# Recognition of a Brevibacillus protein by a nanobody

The target is a phage ABA sandwich domain-containing protein from Brevibacillus.

Target sequence: MTEQQIIETLATKVMGWEKRDLQELDYWYHDGKVICRRGNWNPLQNKADAWMIVKKLEQEFDAVCLMKEGEEWRFYVGRYDADEYEATAPTAQEAICNVAIKAVEATE

Starting nanobody, numbered sequentially like the target: QVQLQESGGGLVQPGGSLRLSCAASGDVSRIFNMGWYRQSPGKQRELVATITRSGRTRHVYSVKGRFTISRENAKNAWYLQMNSLKPEDTGVYYCHAILRGFDQSWGQGTQVTVSS

This is the structural model for those sequences.
């Protein structure tokens, strides 16, 4: 997947957002509200954007853990029914996004 | 509250074996994922192996085939069998639990020294 494909999958399938164009401007939209410009949200690079994903995953999973392990980061989510996903990456943002992608793809 | 207590560390010659134990107490129903970590002198703490609630294991490449993580549910205990030990395996070994919510627990560590 390209970086843009990952971001759009996270926005639509994890956050539940939809694309809207308003007066030639591109937005993410949810529950009758504009969330942000589509180019201004990048959880692969921006920590605050990645944290929005963590908060969403906390609603769906029973355990959530982000850890720094040497030069890499590990992110883990798990349910009591033994569903669990984890990833390691050079940045916390990438580890978070990689786990979120795995979780969404497993439910498809 | 979950408490973890390691045991079984010690001195061993290269090629030897040790078995580390981790006993969990308190609200052990909160445990989702257990792991063994190690910290070698002058280095950051690093993952060695993990085991899930369903029993799936993962070992880092440097210990694959030599170390085996396992558990004994009846005793709330986890183990790390370490075979074919090398001087590079020397360090403090920690038991770690990922808990319900955003919580985690660490043991105090047990020293493993591999030298002639």
């Amino acid at each position: 997947m390209t970086e843009q494909q990952i971001i759009e999958t996270l926005a639509t399938k994890v956050m539940g957002w939809e694309k809207r164009d308003l007066q030639e401007l591109d937005y993410w939209y949810h529950d009758g509200k504009v969330i942000c410009r589509r180019g201004n949200w990048n959880p692969l690079q921006n920590k605050a954007d990645a944290w929005m994903i963590v908060k969403k995953l906390e609603q769906e999973f029973d355990a959530v853990c982000l850890m720094k392990e040497g030069e890499e980061w590990r992110f883990y989510v798990g349910r009591y029914d033994a569903d669990e996903y984890e990833a390691t990456a050079p940045t916390a943002q990438e580890a978070i996004c990689n786990v979120a992608i795995k979780a969404v793809e497993a439910t498809e | 509250q979950v408490q973890l207590q390691e045991s079984g560390g010690g001195l061993v010659q290269p090629g030897g074996s040790l078995r580390l134990s981790c006993a969990a107490s308190g609200d052990v129903s909160r445990i989702f994922n257990m792991g063994w970590y190690r910290q070698s002198p002058g280095k950051q703490r690093e993952l060695v192996a993990t085991i899930t609630r369903s029993g799936r294991t993962r070992h880092v490449y440097s210990v694959k085939g030599r170390f085996t993580i396992s558990r004994e549910n009846a005793k709330n205990a986890w183990y790390l069998q370490m075979n074919s030990l090398k001087p590079e395996d020397t360090g403090v070994y920690y038991c770690h639990a990922i808990l319900r919510g955003f919580d985690q627990s660490w043991g105090q560590g047990t020293q493993v020294t591999v030298s002639s």

All structures and binding outcomes here are computed predictions, and none has been measured.

## CDR2 and CDR3 on the target's strands

The first mutant has tyrosine in place of Arg58, in the binder's CDR2. Predicted binding deteriorates. Arg58 forms a salt bridge with the target's Glu86, although it also lies near the like charge of the target's Arg74. No reliable pose emerges with tyrosine, so one can only infer that the bridge is worth more than the repulsion costs. The starting design remains the incumbent, the best so far and the basis of the next mutant.

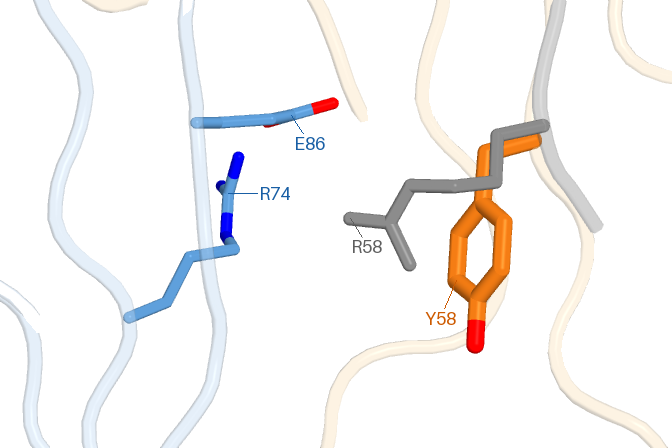
Tyrosine in place of Arg58 near the target's Arg74 and Glu86, with the old side chain gray, the new one orange and target residues blue. These views use one predicted model apiece and draw its polar contacts as dashes; a bond that most other predictions lack is treated as absent in the text.

With valine in place of Gly101 and asparagine in place of Phe102, both in CDR3, the complex is predicted to form far less readily. In the incumbent, Gly101 hydrogen-bonds backbone to backbone with the target's strand residues Asp62 and Val64, while Phe102 rests against Glu58 on a target helix. The mutant cannot be placed with confidence. A branched side chain may disturb the pairing, or a polar one may make poor packing material, but the paired edits leave this open.

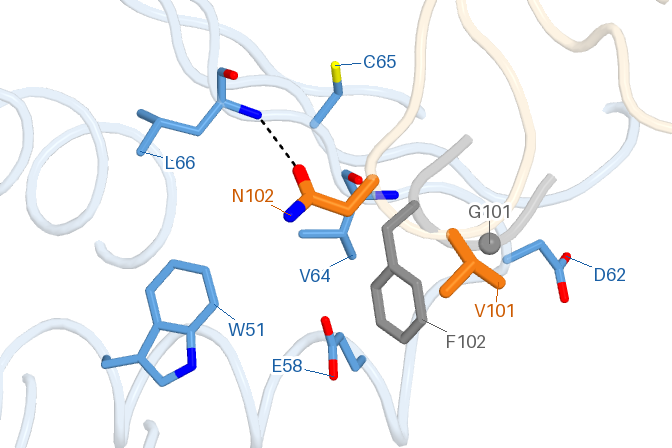
Valine in place of Gly101 and asparagine in place of Phe102, with the target's Trp51, Glu58, Asp62 and Val64.

## CDR1 and the acidic side of the sheet

The mutant with arginine in place of Asn33, in CDR1, has a higher estimated affinity than the incumbent. Asparagine hydrogen-bonds to the target's Arg74 and lies against its Tyr76. Arginine keeps the Tyr76 contact and reaches the target's Glu86 to form a salt bridge, the likely source of the gain. Elsewhere, the binder's Phe102 and Gln104 settle against the target's Cys65, while framework residue Tyr37 loses its contacts with the target's Met67 and Arg74. This mutant becomes the incumbent.

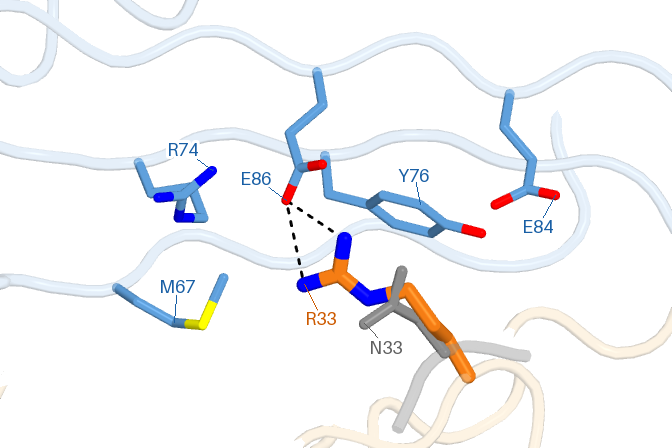
Arginine in place of Asn33, with the target's Arg74, Tyr76 and Glu86.

Modelled binding deteriorates sharply with arginine in place of Phe32 in CDR1 and asparagine in place of Gln104 in CDR3. The Phe32 ring covers a broad target patch made of Asp62, Ala63, Tyr76, Gly78, Arg79 and Tyr80, whereas Gln104 touches Cys65. The mutant has no dependable pose. The ring's wider footprint makes its loss the stronger suspect, though this pair cannot establish that.

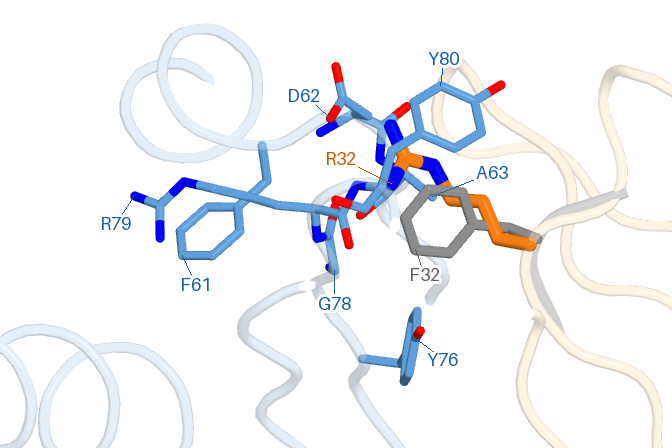
Arginine in place of Phe32, laid onto the incumbent's pose among the target's Asp62, Ala63, Tyr76 and Tyr80.

With tryptophan in place of Arg56, in CDR2, the complex is expected to form much less readily. Arg56 makes a salt bridge with the target's Glu84, and the mutant finds no convincing pose. A bulky, neutral indole cannot replace that charge pairing, which probably accounts for the loss.

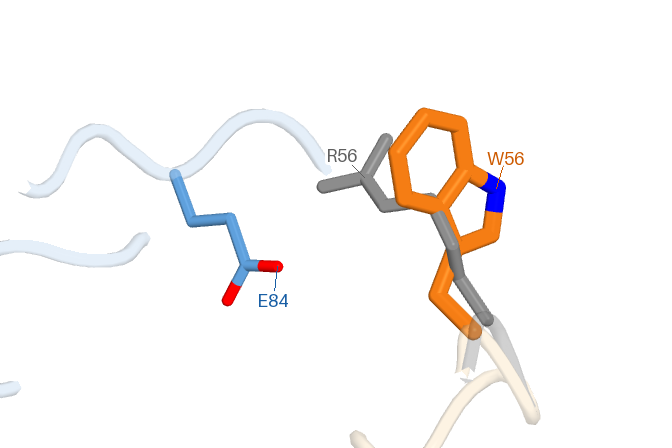
Tryptophan in place of Arg56, beside the target's Glu84.

A mutant with asparagine back in place of Arg33, and leucine in place of Arg100 in CDR3, has a lower estimated affinity than the incumbent. Asn33 hydrogen-bonds to the target's Tyr76 but makes no bridge to Glu86, and the binder's Arg56 also loses its bridge to Glu84. Position 100 exchanges the target's Tyr80 for Asp62. The reversion plausibly explains the decline, given the earlier gain from Arg33, and leucine's own effect is unresolved.

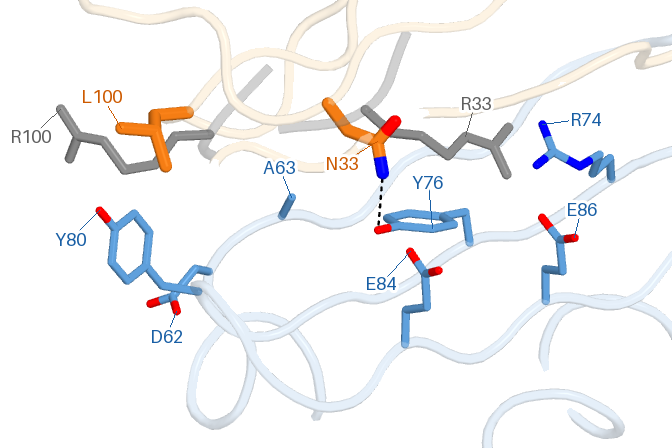
Asparagine in place of Arg33 and leucine in place of Arg100, with the target's Asp62, Tyr76, Tyr80 and Glu86.

Predicted binding also deteriorates with glycine in place of Arg33. The packing on the target's Tyr76 and the bridge to Glu86 vanish, and glycine makes no lasting contact. The binder's Arg53 and Ser54 gain backbone hydrogen bonds to the target's Glu84, but Arg56 again loses its bridge there. Arg33 thus appears to supply a charge pair of its own and to help hold CDR2 in position.

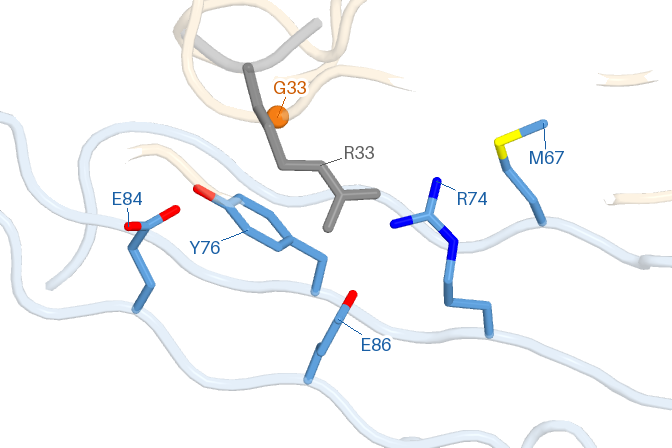
Glycine in place of Arg33, with the target's Tyr76, Glu84 and Glu86.

With arginine in place of Phe32 as the only edit, the complex is predicted to form far less readily. No trustworthy pose remains, so this edit is enough to account for the earlier result with Asn104. The target patch from Ala63 to Tyr80 seems to need a flat ring, and a flexible cation suits it poorly despite the nearby Asp62.

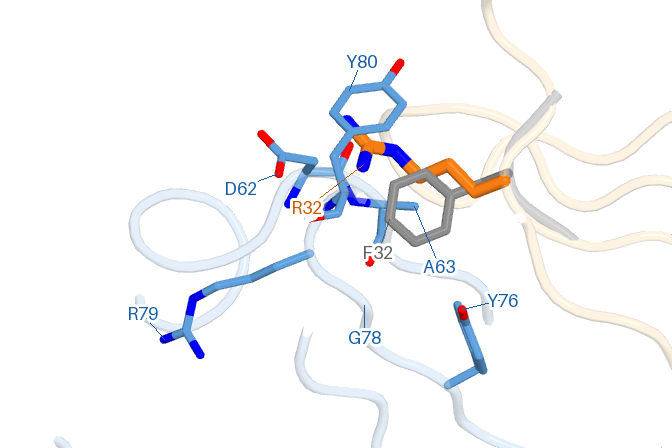
Arginine in place of Phe32, laid onto the incumbent's pose beside the target's Ala63, Gly78, Arg79 and Tyr80.

## CDR3 along the strand and helix

The mutant with only valine in place of Gly101 has a lower estimated affinity than the incumbent. Valine touches the target's Glu58 and Val64 but gives up glycine's backbone pairing with Asp62 and Val64. The binder's Phe102 picks up a backbone bond to Val64, while His96 leaves the target's Met67. Glycine probably permits a close approach that a branched residue obstructs. The decline is milder than when Asn102 accompanies valine, though the two mutants have different parents.

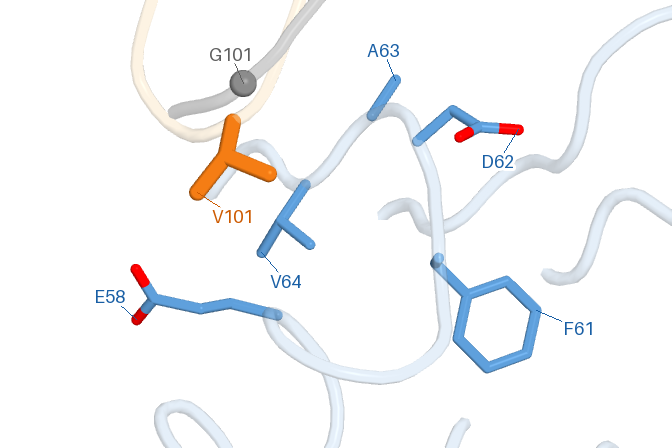
Valine in place of Gly101, with the target's Glu58, Asp62 and Val64.

Modelled binding deteriorates with threonine in place of Ile98, in CDR3. Isoleucine spans the target's Cys65 and Tyr76, whereas threonine reaches only Tyr76. The smaller, more polar side chain presumably leaves this hydrophobic spot underfilled.

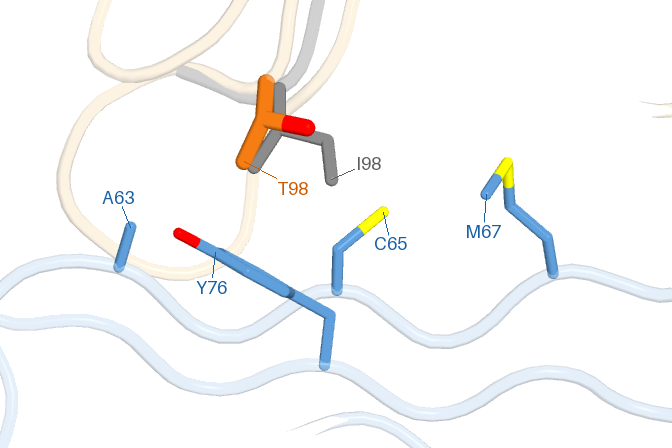
Threonine in place of Ile98, with the target's Cys65 and Tyr76.

With leucine in place of both Arg100 and Phe102, the complex is expected to form more readily. Position 100 moves from the target's Tyr80 to Asp62. Phe102 touches the target's Trp51, Val64 and Cys65, while Leu102 leaves Cys65 and adds the helix residues Val54 and Glu58. Leucine may fit the largely nonpolar space between helix and strand better, but neither edit is tested alone, so the credit belongs to the pair. Both pass into the new incumbent.

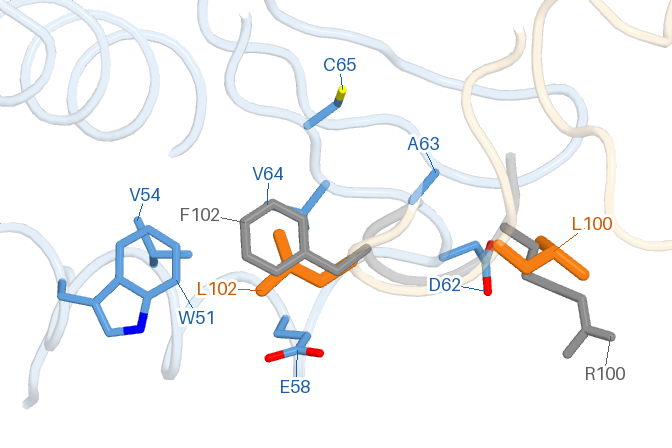
Leucine in place of Arg100 and Phe102, with the target's Trp51, Val54, Glu58, Asp62 and Val64.

The mutant with phenylalanine in place of Gln104 has a lower estimated affinity than the incumbent. Both side chains touch the target's Cys65, but only glutamine hydrogen-bonds to the backbone of its Leu66. Losing that bond is the simplest explanation, and new contacts from the binder's CDR2 to the target's Asp81 and Ala82 evidently do not compensate.

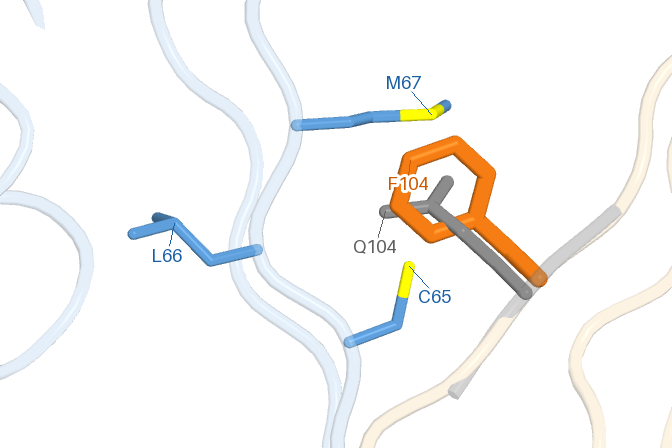
Phenylalanine in place of Gln104, with the target's Cys65 and Leu66.

## CDR1 and CDR2 around the target's Asp81 loop

Predicted binding remains comparable with asparagine in place of Ser54, in CDR2. Either residue only grazes the target's Asp81, so there seems little to gain or lose. The incumbent keeps serine.

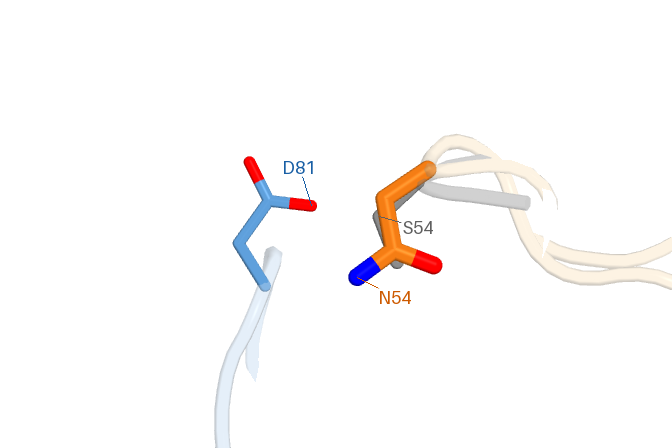
Asparagine in place of Ser54, near the target's Asp81.

With arginine in place of Phe32 and phenylalanine back in place of Leu102, the complex is predicted to form much less readily. These edits remove the ring from the target's Ala63 and Gly78 patch and the leucine from beside its Trp51 and Val54, and no credible pose results. Since an earlier incumbent carries Phe102, and Arg32 alone is severely damaging there, arginine is the probable cause.

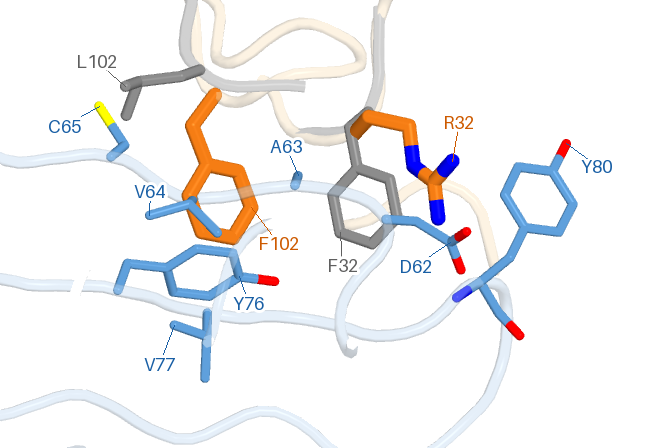
Arginine in place of Phe32 and phenylalanine in place of Leu102, laid onto the incumbent's pose with the target's Asp62, Val64, Tyr76 and Tyr80.

The mutant with tyrosine in place of Phe32 has a higher estimated affinity than the incumbent. The ring retains most of its packing, trading the target's Tyr80 for Asp81, and the residue now hydrogen-bonds to the backbone of Arg79 and Asp81. The binder's Arg53 also shifts from Tyr80 to a salt bridge with Asp81. The added hydroxyl appears to anchor the loop without sacrificing the aromatic fit, and this mutant becomes the incumbent.

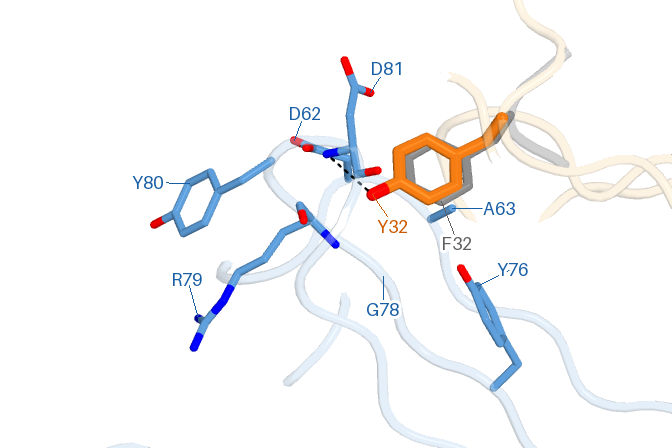
Tyrosine in place of Phe32, with the target's Ala63, Tyr76, Arg79 and Asp81.

Modelled binding improves with asparagine in place of Thr52, in CDR2. Threonine merely brushes the target's Asp81 and Glu84, whereas asparagine lies against Glu84 and hydrogen-bonds to it. Its amide probably has the extra reach needed to meet the carboxylate. The edit is carried forward.

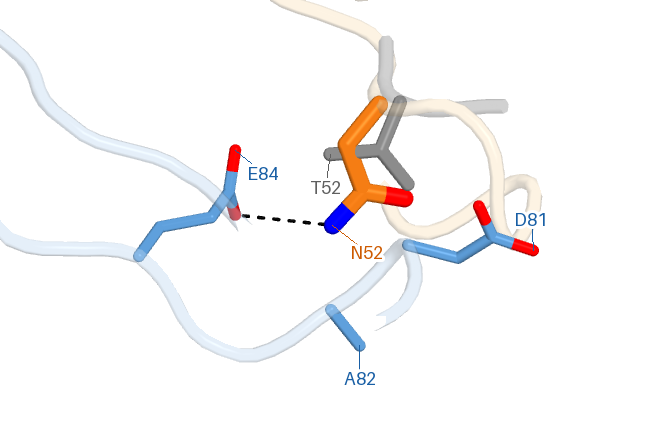
Asparagine in place of Thr52, with the target's Asp81 and Glu84.

With methionine in place of Tyr32, the complex is expected to form far less readily. Methionine touches the target's Ala63, Gly78, Arg79 and Tyr80, but loses Asp62, Tyr76 and the hydrogen bonds to the loop backbone. The binder's Leu102 also parts from the target's Trp51. Hydrophobicity alone seems insufficient at position 32, where the results point to a need for an aromatic ring.

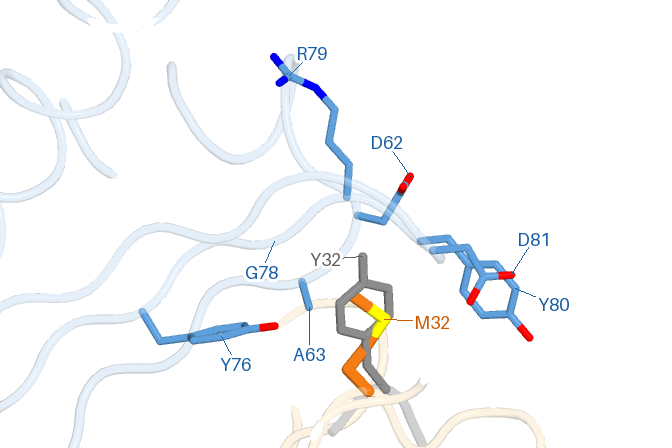
Methionine in place of Tyr32, with the target's Asp62, Ala63, Tyr76 and Tyr80.

## The whole interface

The best design carries Tyr32, Arg33, Asn52, Leu100 and Leu102. Its interface is modelled with confidence, and its predicted binding is far better than that of the starting nanobody.

Final sequence: QVQLQESGGGLVQPGGSLRLSCAASGDVSRIYRMGWYRQSPGKQRELVATINRSGRTRHVYSVKGRFTISRENAKNAWYLQMNSLKPEDTGVYYCHAILLGLDQSWGQGTQVTVSS

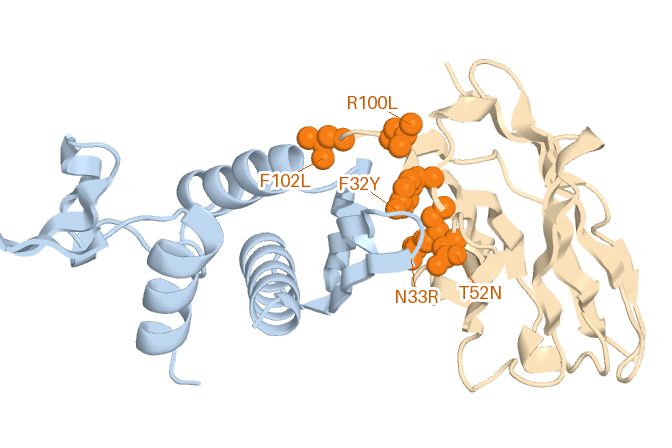
The final complex, with the target pale blue, the binder pale orange and the side chains that differ from the start as orange spheres.

The predictions favor an aromatic ring at binder position 32, preferably tyrosine, which also bonds to the target's loop backbone. On the acidic side of the sheet, they favor Arg33 opposite the target's Glu86, with Arg56 and the amide of Asn52 opposite Glu84. In CDR3, they favor hydrophobic Ile98 over the target's Cys65 and Tyr76, Gly101 for backbone pairing, leucines at 100 and 102 taken together, and Gln104 for its bond to the target's Leu66 backbone. Position 54 accepts serine or asparagine.

They disfavor arginine or methionine at 32, a short side chain or none at 33, and aromatic replacements for Arg56, Gln104 or, in the starting design, Arg58. Threonine at 98 and valine at 101 are likewise predicted to weaken binding.